The starting design was a three-helix minibinder of 67 residues, modelled with its second helix lying against a helix-turn-helix domain protein from Turneriella parva.

Target sequence: MFSLQYGVDLICTVSRNSPINQKVRARIKALRGTHGLTQAELAERSGVDYKHIQLLEGKTAPSVRLDTLEKICLGFALKLHEFFDDPVFTHADRIAISGKTKTARK

Starting design: SNEEQYKIFSERAEKRLEELIKKVEDQDKALELILAFSRILIAVKNGKIDAEEGLKIFEEKIKEILS

Backbone model:
Amino acid sequence: MFSLQYGVDLICTVSRNSPINQKVRARIKALRGTHGLTQAELAERSGVDYKHIQLLEGKTAPSVRLDTLEKICLGFALKLHEFFDDPVFTHADRIAISGKTKTARK
Amino acid sequence: SNEEQYKIFSERAEKRLEELIKKVEDQDKALELILAFSRILIAVKNGKIDAEEGLKIFEEKIKEILS
């Protein structure tokens, strides 16, 4: 199941030392894999240009713009906060909530 | 209810976030703001904090990220 390996190793590696933009791109690629979509199908669903989807998943990509991310989330039928509800963003790095300490999730 | 607090926080924080995103040129900082919003929203949804506390924390994170 090569498609099922789409995000697990990448997410773990990316989430440790990566800038936020790399984590966002990894999440997009993982979601596309989980949904079984080609880049072209994601472009069609999201209304994002096909070349732009290719660039986002390529070797050298600019920071993902918010308007592009919102369209991509719509293409996955996700709200923006649901997109970020993933171990790649919250693995061992939780934003501190006042009066609470949250360790890494198991 | 947690659902009421979630909606209150979501509506107010989304409006605040949209206003900030229009001003922020650094896309990585914009993504950090959205991540902060999302984590606080989850905490409110789970009953860890109410919407008022969530909004206070969000403003603190905004200043930290944009400083």

On that second helix, the binder's L31, I34 and L35 covered a hydrophobic patch that included the target's I20, V24, L66, L80, F84 and F89. At one end, binder D28 hydrogen-bonded to target S63; toward the other, binder S38, L41 and I42 lay along target H81, F84 and D85. From the first helix, Y6 hydrogen-bonded to target H81 and I21 rested against target L66.

All structures and outcomes here came from computer prediction, with nothing measured in the laboratory. Each trial was compared with the parent sequence, meaning the best design up to that point.

The first trial, I21R in the binder's first helix, was predicted to bind more tightly. Isoleucine had offered only a nonpolar contact with target L66. Arginine kept that contact and added a salt bridge to target E70. Its long hydrocarbon stem and charged tip probably suited a site where a leucine lay beside an acid. The replacement entered the parent sequence.

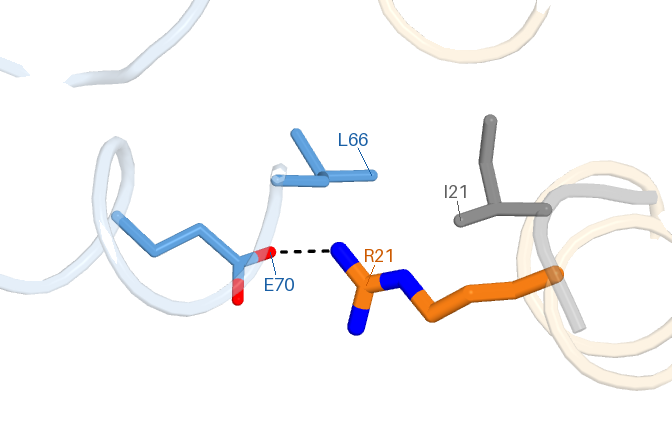
I21R beside target L66 and E70, with the old side chain in gray, the new one in orange and target residues in blue. These views use one predicted model apiece and draw its polar contacts as dashes; the text goes by what most predictions agree on, which may be fewer bonds.

With I34A, in the second helix, predicted binding was far stronger. Isoleucine had touched target L66, L80 and F84, whereas alanine gave up L80 and kept the other two. Lost contact does not itself explain a gain, but the larger side chain may have been crowded, with a methyl group letting the helix seat more comfortably. A34 was carried forward.

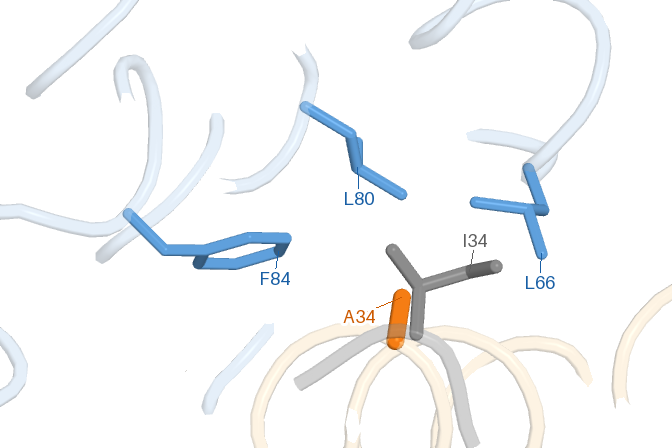
I34A with target L66, L80 and F84.

K48E, a charge reversal in a binder loop, ranked about the same. Lysine had no lasting contact with the target, and glutamate only grazed target I97, so neither charge had an evident partner. The parent kept K48.

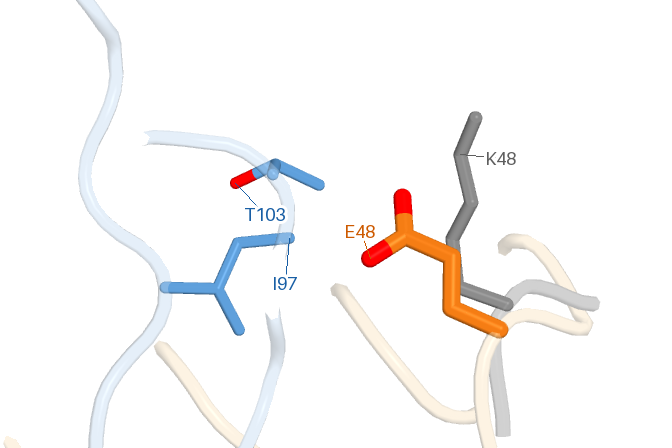
K48E with target I97 and T103.

Y6F, in the first helix, also left predicted binding essentially unchanged. In this parent, tyrosine only brushed target K79 and H81. Phenylalanine, which lacks the hydroxyl, rested against H81, and binder Q27 gained a contact with target S63. The hydroxyl appeared dispensable, but removing it brought no advantage, and Y6 stayed.

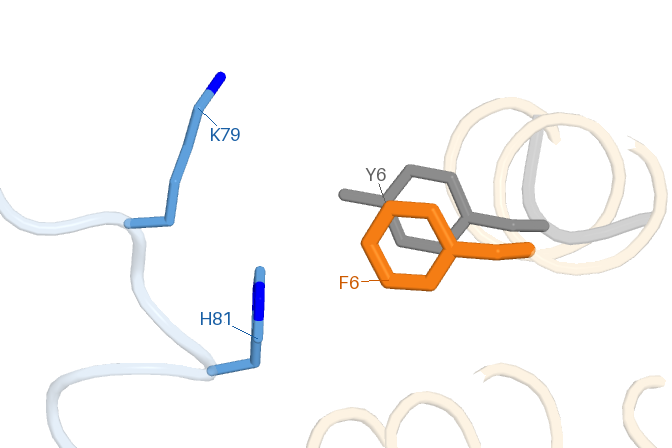
Y6F with target K79 and H81.

Replacing an acid with its amide in the third helix, E64Q, made no appreciable difference to the ranking. Neither side chain engaged the target consistently, and the replacement was not kept.

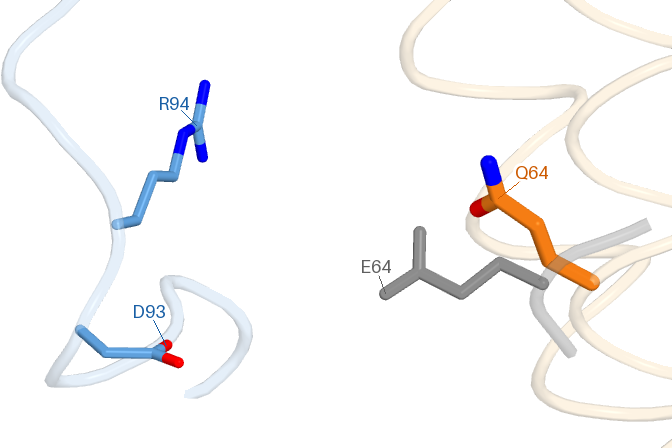
E64Q with target D93 and R94.

The L35I variant was predicted to bind far more weakly. Both residues, in the middle of the second helix, touched target I20, F84 and F89, so the list of partners did not explain the loss. Shape may have mattered: isoleucine branches next to the backbone, fills space differently from leucine and is somewhat less favorable in a helix. Leucine was retained.

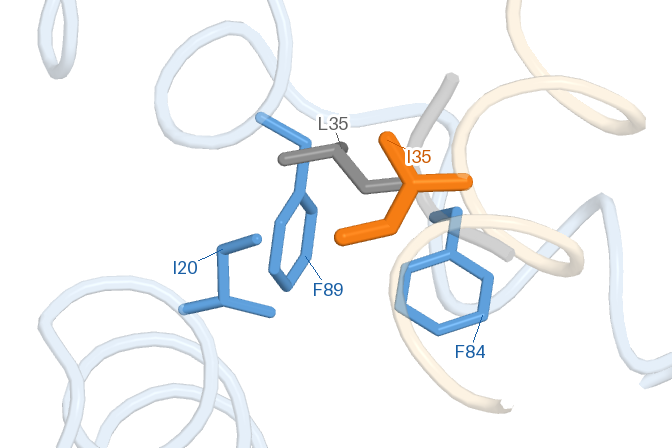
L35I with target I20, F84 and F89.

E64A ranked level with the parent sequence. Alanine, like glutamate and glutamine, formed no persistent contact from this third-helix position, which suggested that neither length nor charge mattered much there. E64 remained.

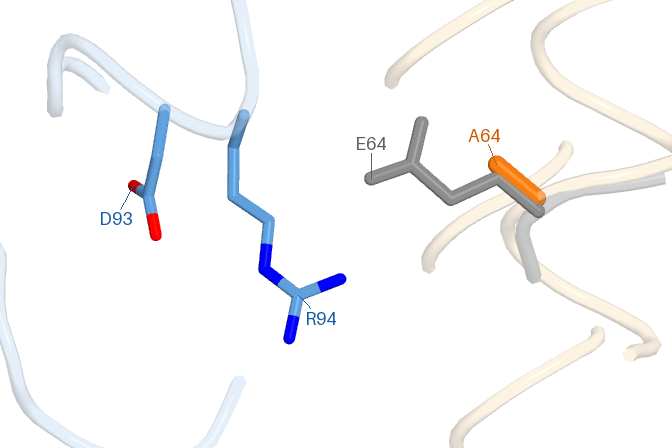
E64A with target D93 and R94.

For L31F, in the second helix, the ranking was far worse. Leucine had fitted against target I20 and V24. Phenylalanine kept these and also reached target N21, V64, R65, L66 and L69, while binder Q27 and A30 gained contacts with target L66. However, the hydrogen bond from binder D28 to target S63 disappeared. The ring may have wedged into too small a space and disturbed its polar neighbor, so a wider footprint did not mean a better fit. The parent kept L31.

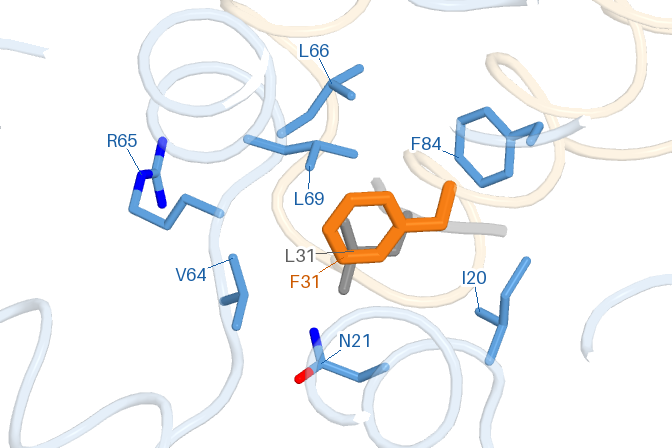
L31F with target I20, N21, V64, R65, L66, L69 and F84.

Predicted binding held steady with K48R. This loop replacement preserved the positive charge, and arginine found no more of a partner on the target than lysine had. It was set aside.

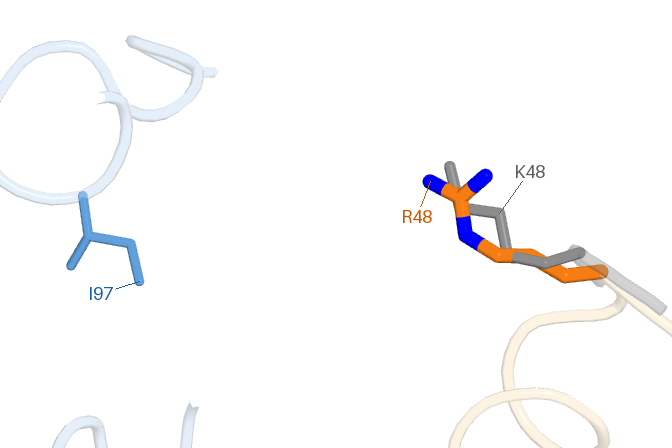
K48R with target I97.

I42F, late in the second helix, ranked much as the parent did. Isoleucine had leaned against target D85, whereas phenylalanine made no regular contact. A nonpolar touch against an acidic loop residue was apparently worth little. I42 stayed.

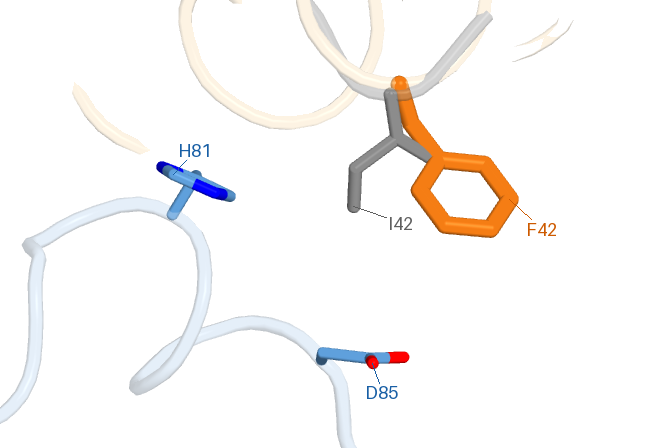
I42F with target H81 and D85.

The next trial combined Y6F, K29D, R39L and K48E, and was predicted to bind more tightly. In the second helix, R39 had only skimmed target F89, T90, H91 and D93, whereas L39 settled against target I97. F6 lay against target H81, and binder positions 29 and 48 were out of contact before and after. The binder also shifted, and its D28 gained a hydrogen bond to target S18.

Pairing leucine with a hydrophobic partner was a plausible source of the gain, since Y6F and K48E had each been neutral alone. Yet R39L was never isolated, and the credit belonged to the combination. All four replacements entered the parent sequence.

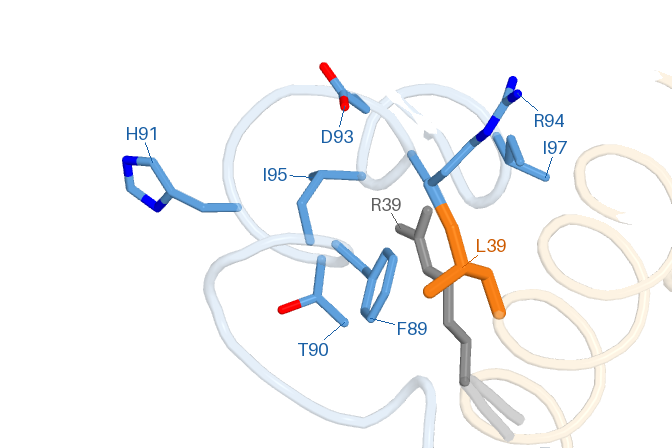
R39L with target F89, T90, H91, D93, R94, I95 and I97.

D28W, near the start of the second helix, ranked far worse. Aspartate had hydrogen-bonded to target S18 and S63, both in loops. The tryptophan variant could not be placed reliably on the target, so its contacts were unknown. A bulky ring was probably a poor substitute for a small carboxylate accepting bonds from serine hydroxyls. D28 was retained.

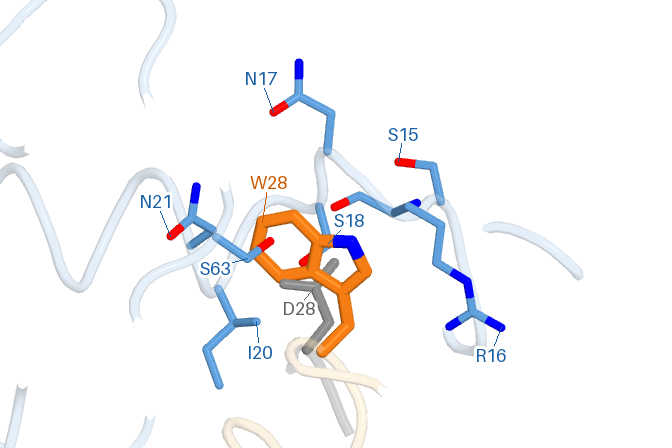
D28W, with the variant laid onto the earlier design's pose, beside target S15, R16, N17, S18, I20, N21 and S63.

Lengthening the neighboring acid, D29E, had no clear effect on predicted binding. Neither residue held a contact with the target, and the parent kept D29.

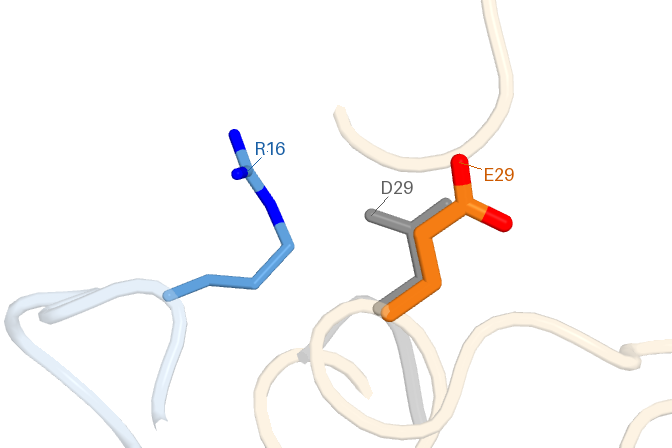
D29E with target R16.

With F6H, the design was predicted to bind more weakly. The first-helix phenylalanine had rested against target H81, but histidine did not engage the target. The binder moved, and its K45 formed a hydrogen bond to H81 instead. The replacement was not adopted.

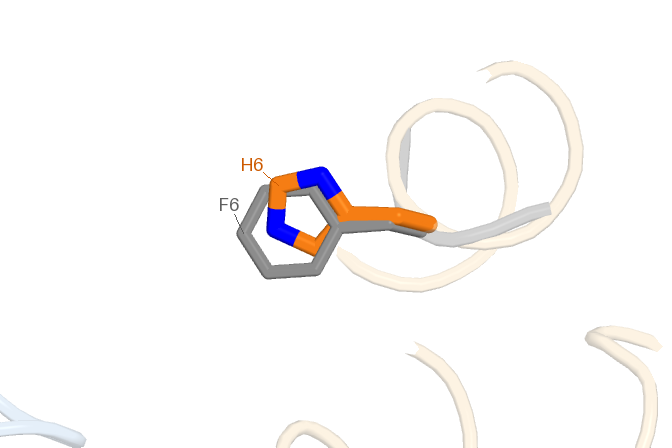
F6H, with the old binder laid onto the new pose and no target residue near enough to be drawn.

F6S, at the same position, ranked about equal to the parent. Serine also lost the contact with target H81, and the binder again moved, this time bringing K45 against H81. Loss of the phenyl ring therefore could not by itself account for the histidine result, and the contacts left the difference unexplained. F6 stayed.

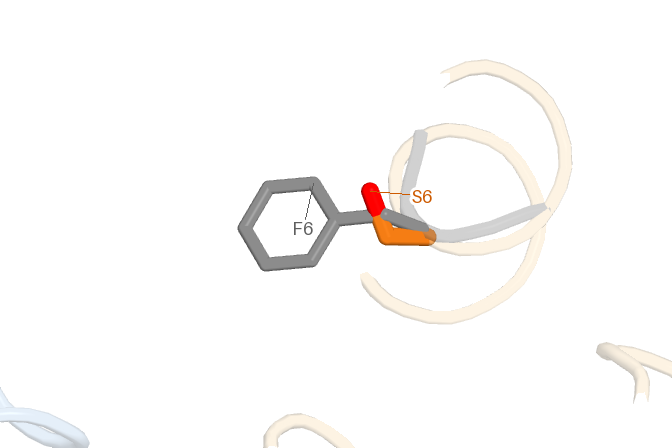
F6S, with the old binder laid onto the new pose and no target residue within drawing range.

Together, F6H, R21E, D26K and E48N gave weaker predicted binding. E21 still touched target L66 and hydrogen-bonded to the backbone of target D67, but it lost the salt bridge and placed a negative charge near both D67 and E70. The loop replacements at binder positions 26 and 48 made no contacts. As before, H6 left target H81, the binder shifted and its K45 bonded to H81. Repulsion at position 21 was a reasonable suspect, but F6H had ranked worse alone, so the loss could not be assigned to R21E. None was kept.

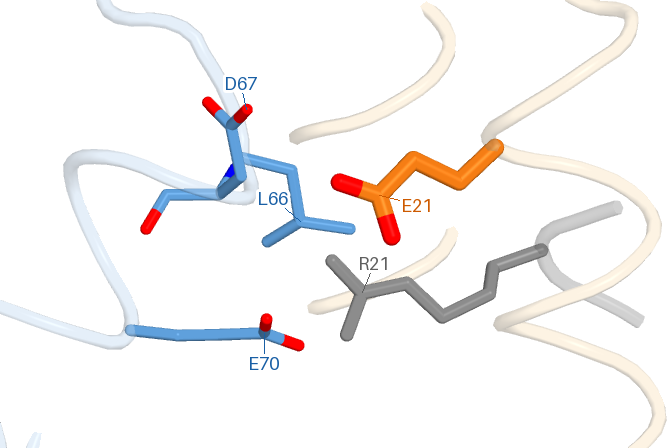
R21E with target L66, D67 and E70.

The combination of D29K, A30L, E32Y and D50N produced no real change in rank. In the second helix, tyrosine lay against target I20 as glutamate had, and leucine only grazed target L66 as alanine had. Binder positions 29 and 50 stayed clear of the target. The binder shifted, and its A34 lost touch with L66. The larger side chains had found no new partners, and the parent sequence stood.

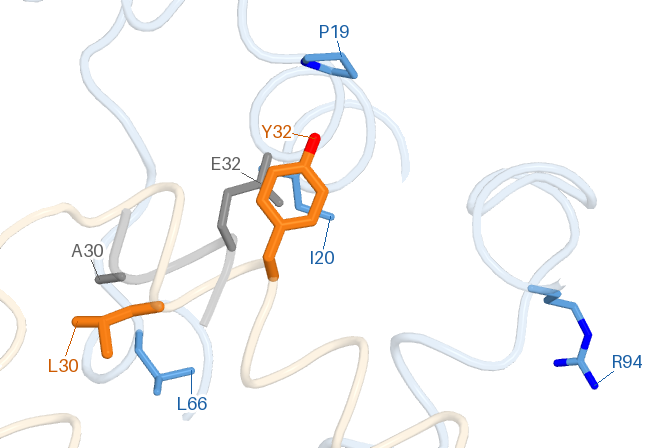
E32Y and A30L with target P19, I20, L66 and R94.

A variant carrying D28E, A34L, E48S and I57A was predicted to bind far more weakly. The longer acid at position 28 kept the hydrogen bond to target S18 but lost the one to S63. L34 touched target L80 and F84, where alanine had touched L66 and F84. Loop position 48 remained out of contact, and I57A removed a faint third-helix contact with target I97. The binder moved, and its L31 came away from target V24. Renewed crowding at position 34 would agree with the earlier I34A result, although no single replacement could be blamed. All four were dropped.

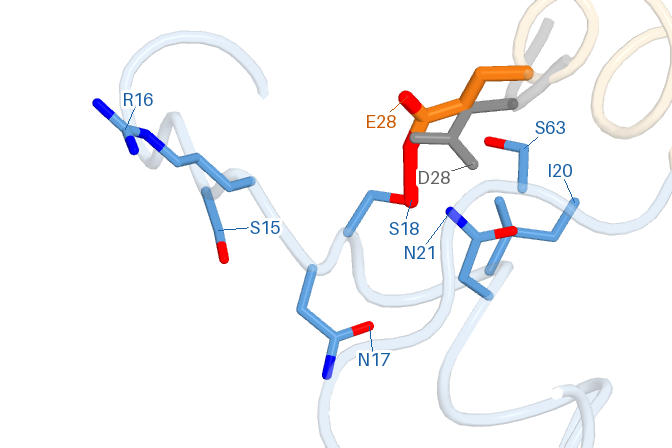
D28E with target S15, R16, N17, S18, I20, N21 and S63.

The best design overall was thus the parent sequence established in the eleventh trial, carrying Y6F, I21R, K29D, I34A, R39L and K48E. It ranked far better than the starting design, and its interface was predicted with confidence.

Final design: SNEEQFKIFSERAEKRLEELRKKVEDQDDALELALAFSLILIAVKNGEIDAEEGLKIFEEKIKEILS

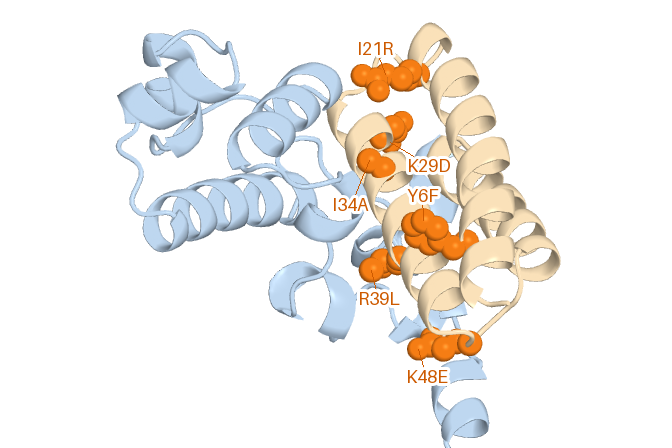
The whole final complex, with the target in pale blue, the binder in pale orange and side chains that differ from the start as orange spheres.

The predictions for this target favored a closely fitted second helix over its hydrophobic patch: leucine at binder position 31 against target I20 and V24, a small alanine at 34 against L66 and F84, and leucine at 35 against I20, F84 and F89. Around that patch, they favored aspartate at binder position 28, within reach of target S18 and S63, and arginine at 21, spanning target L66 and E70. Leucine at 39 beside target I97 was supported only as part of a combination. Binder position 6 tolerated tyrosine, phenylalanine or serine, and positions 29, 42, 48 and 64 were indifferent to the single replacements tried.

The predictions disfavored large aromatic rings at binder positions 28 and 31, isoleucine at 34 or 35, and histidine at 6. With less certainty, they also argued against leucine at 34, a longer acid at 28, and an acid at 21 facing the target's D67 and E70.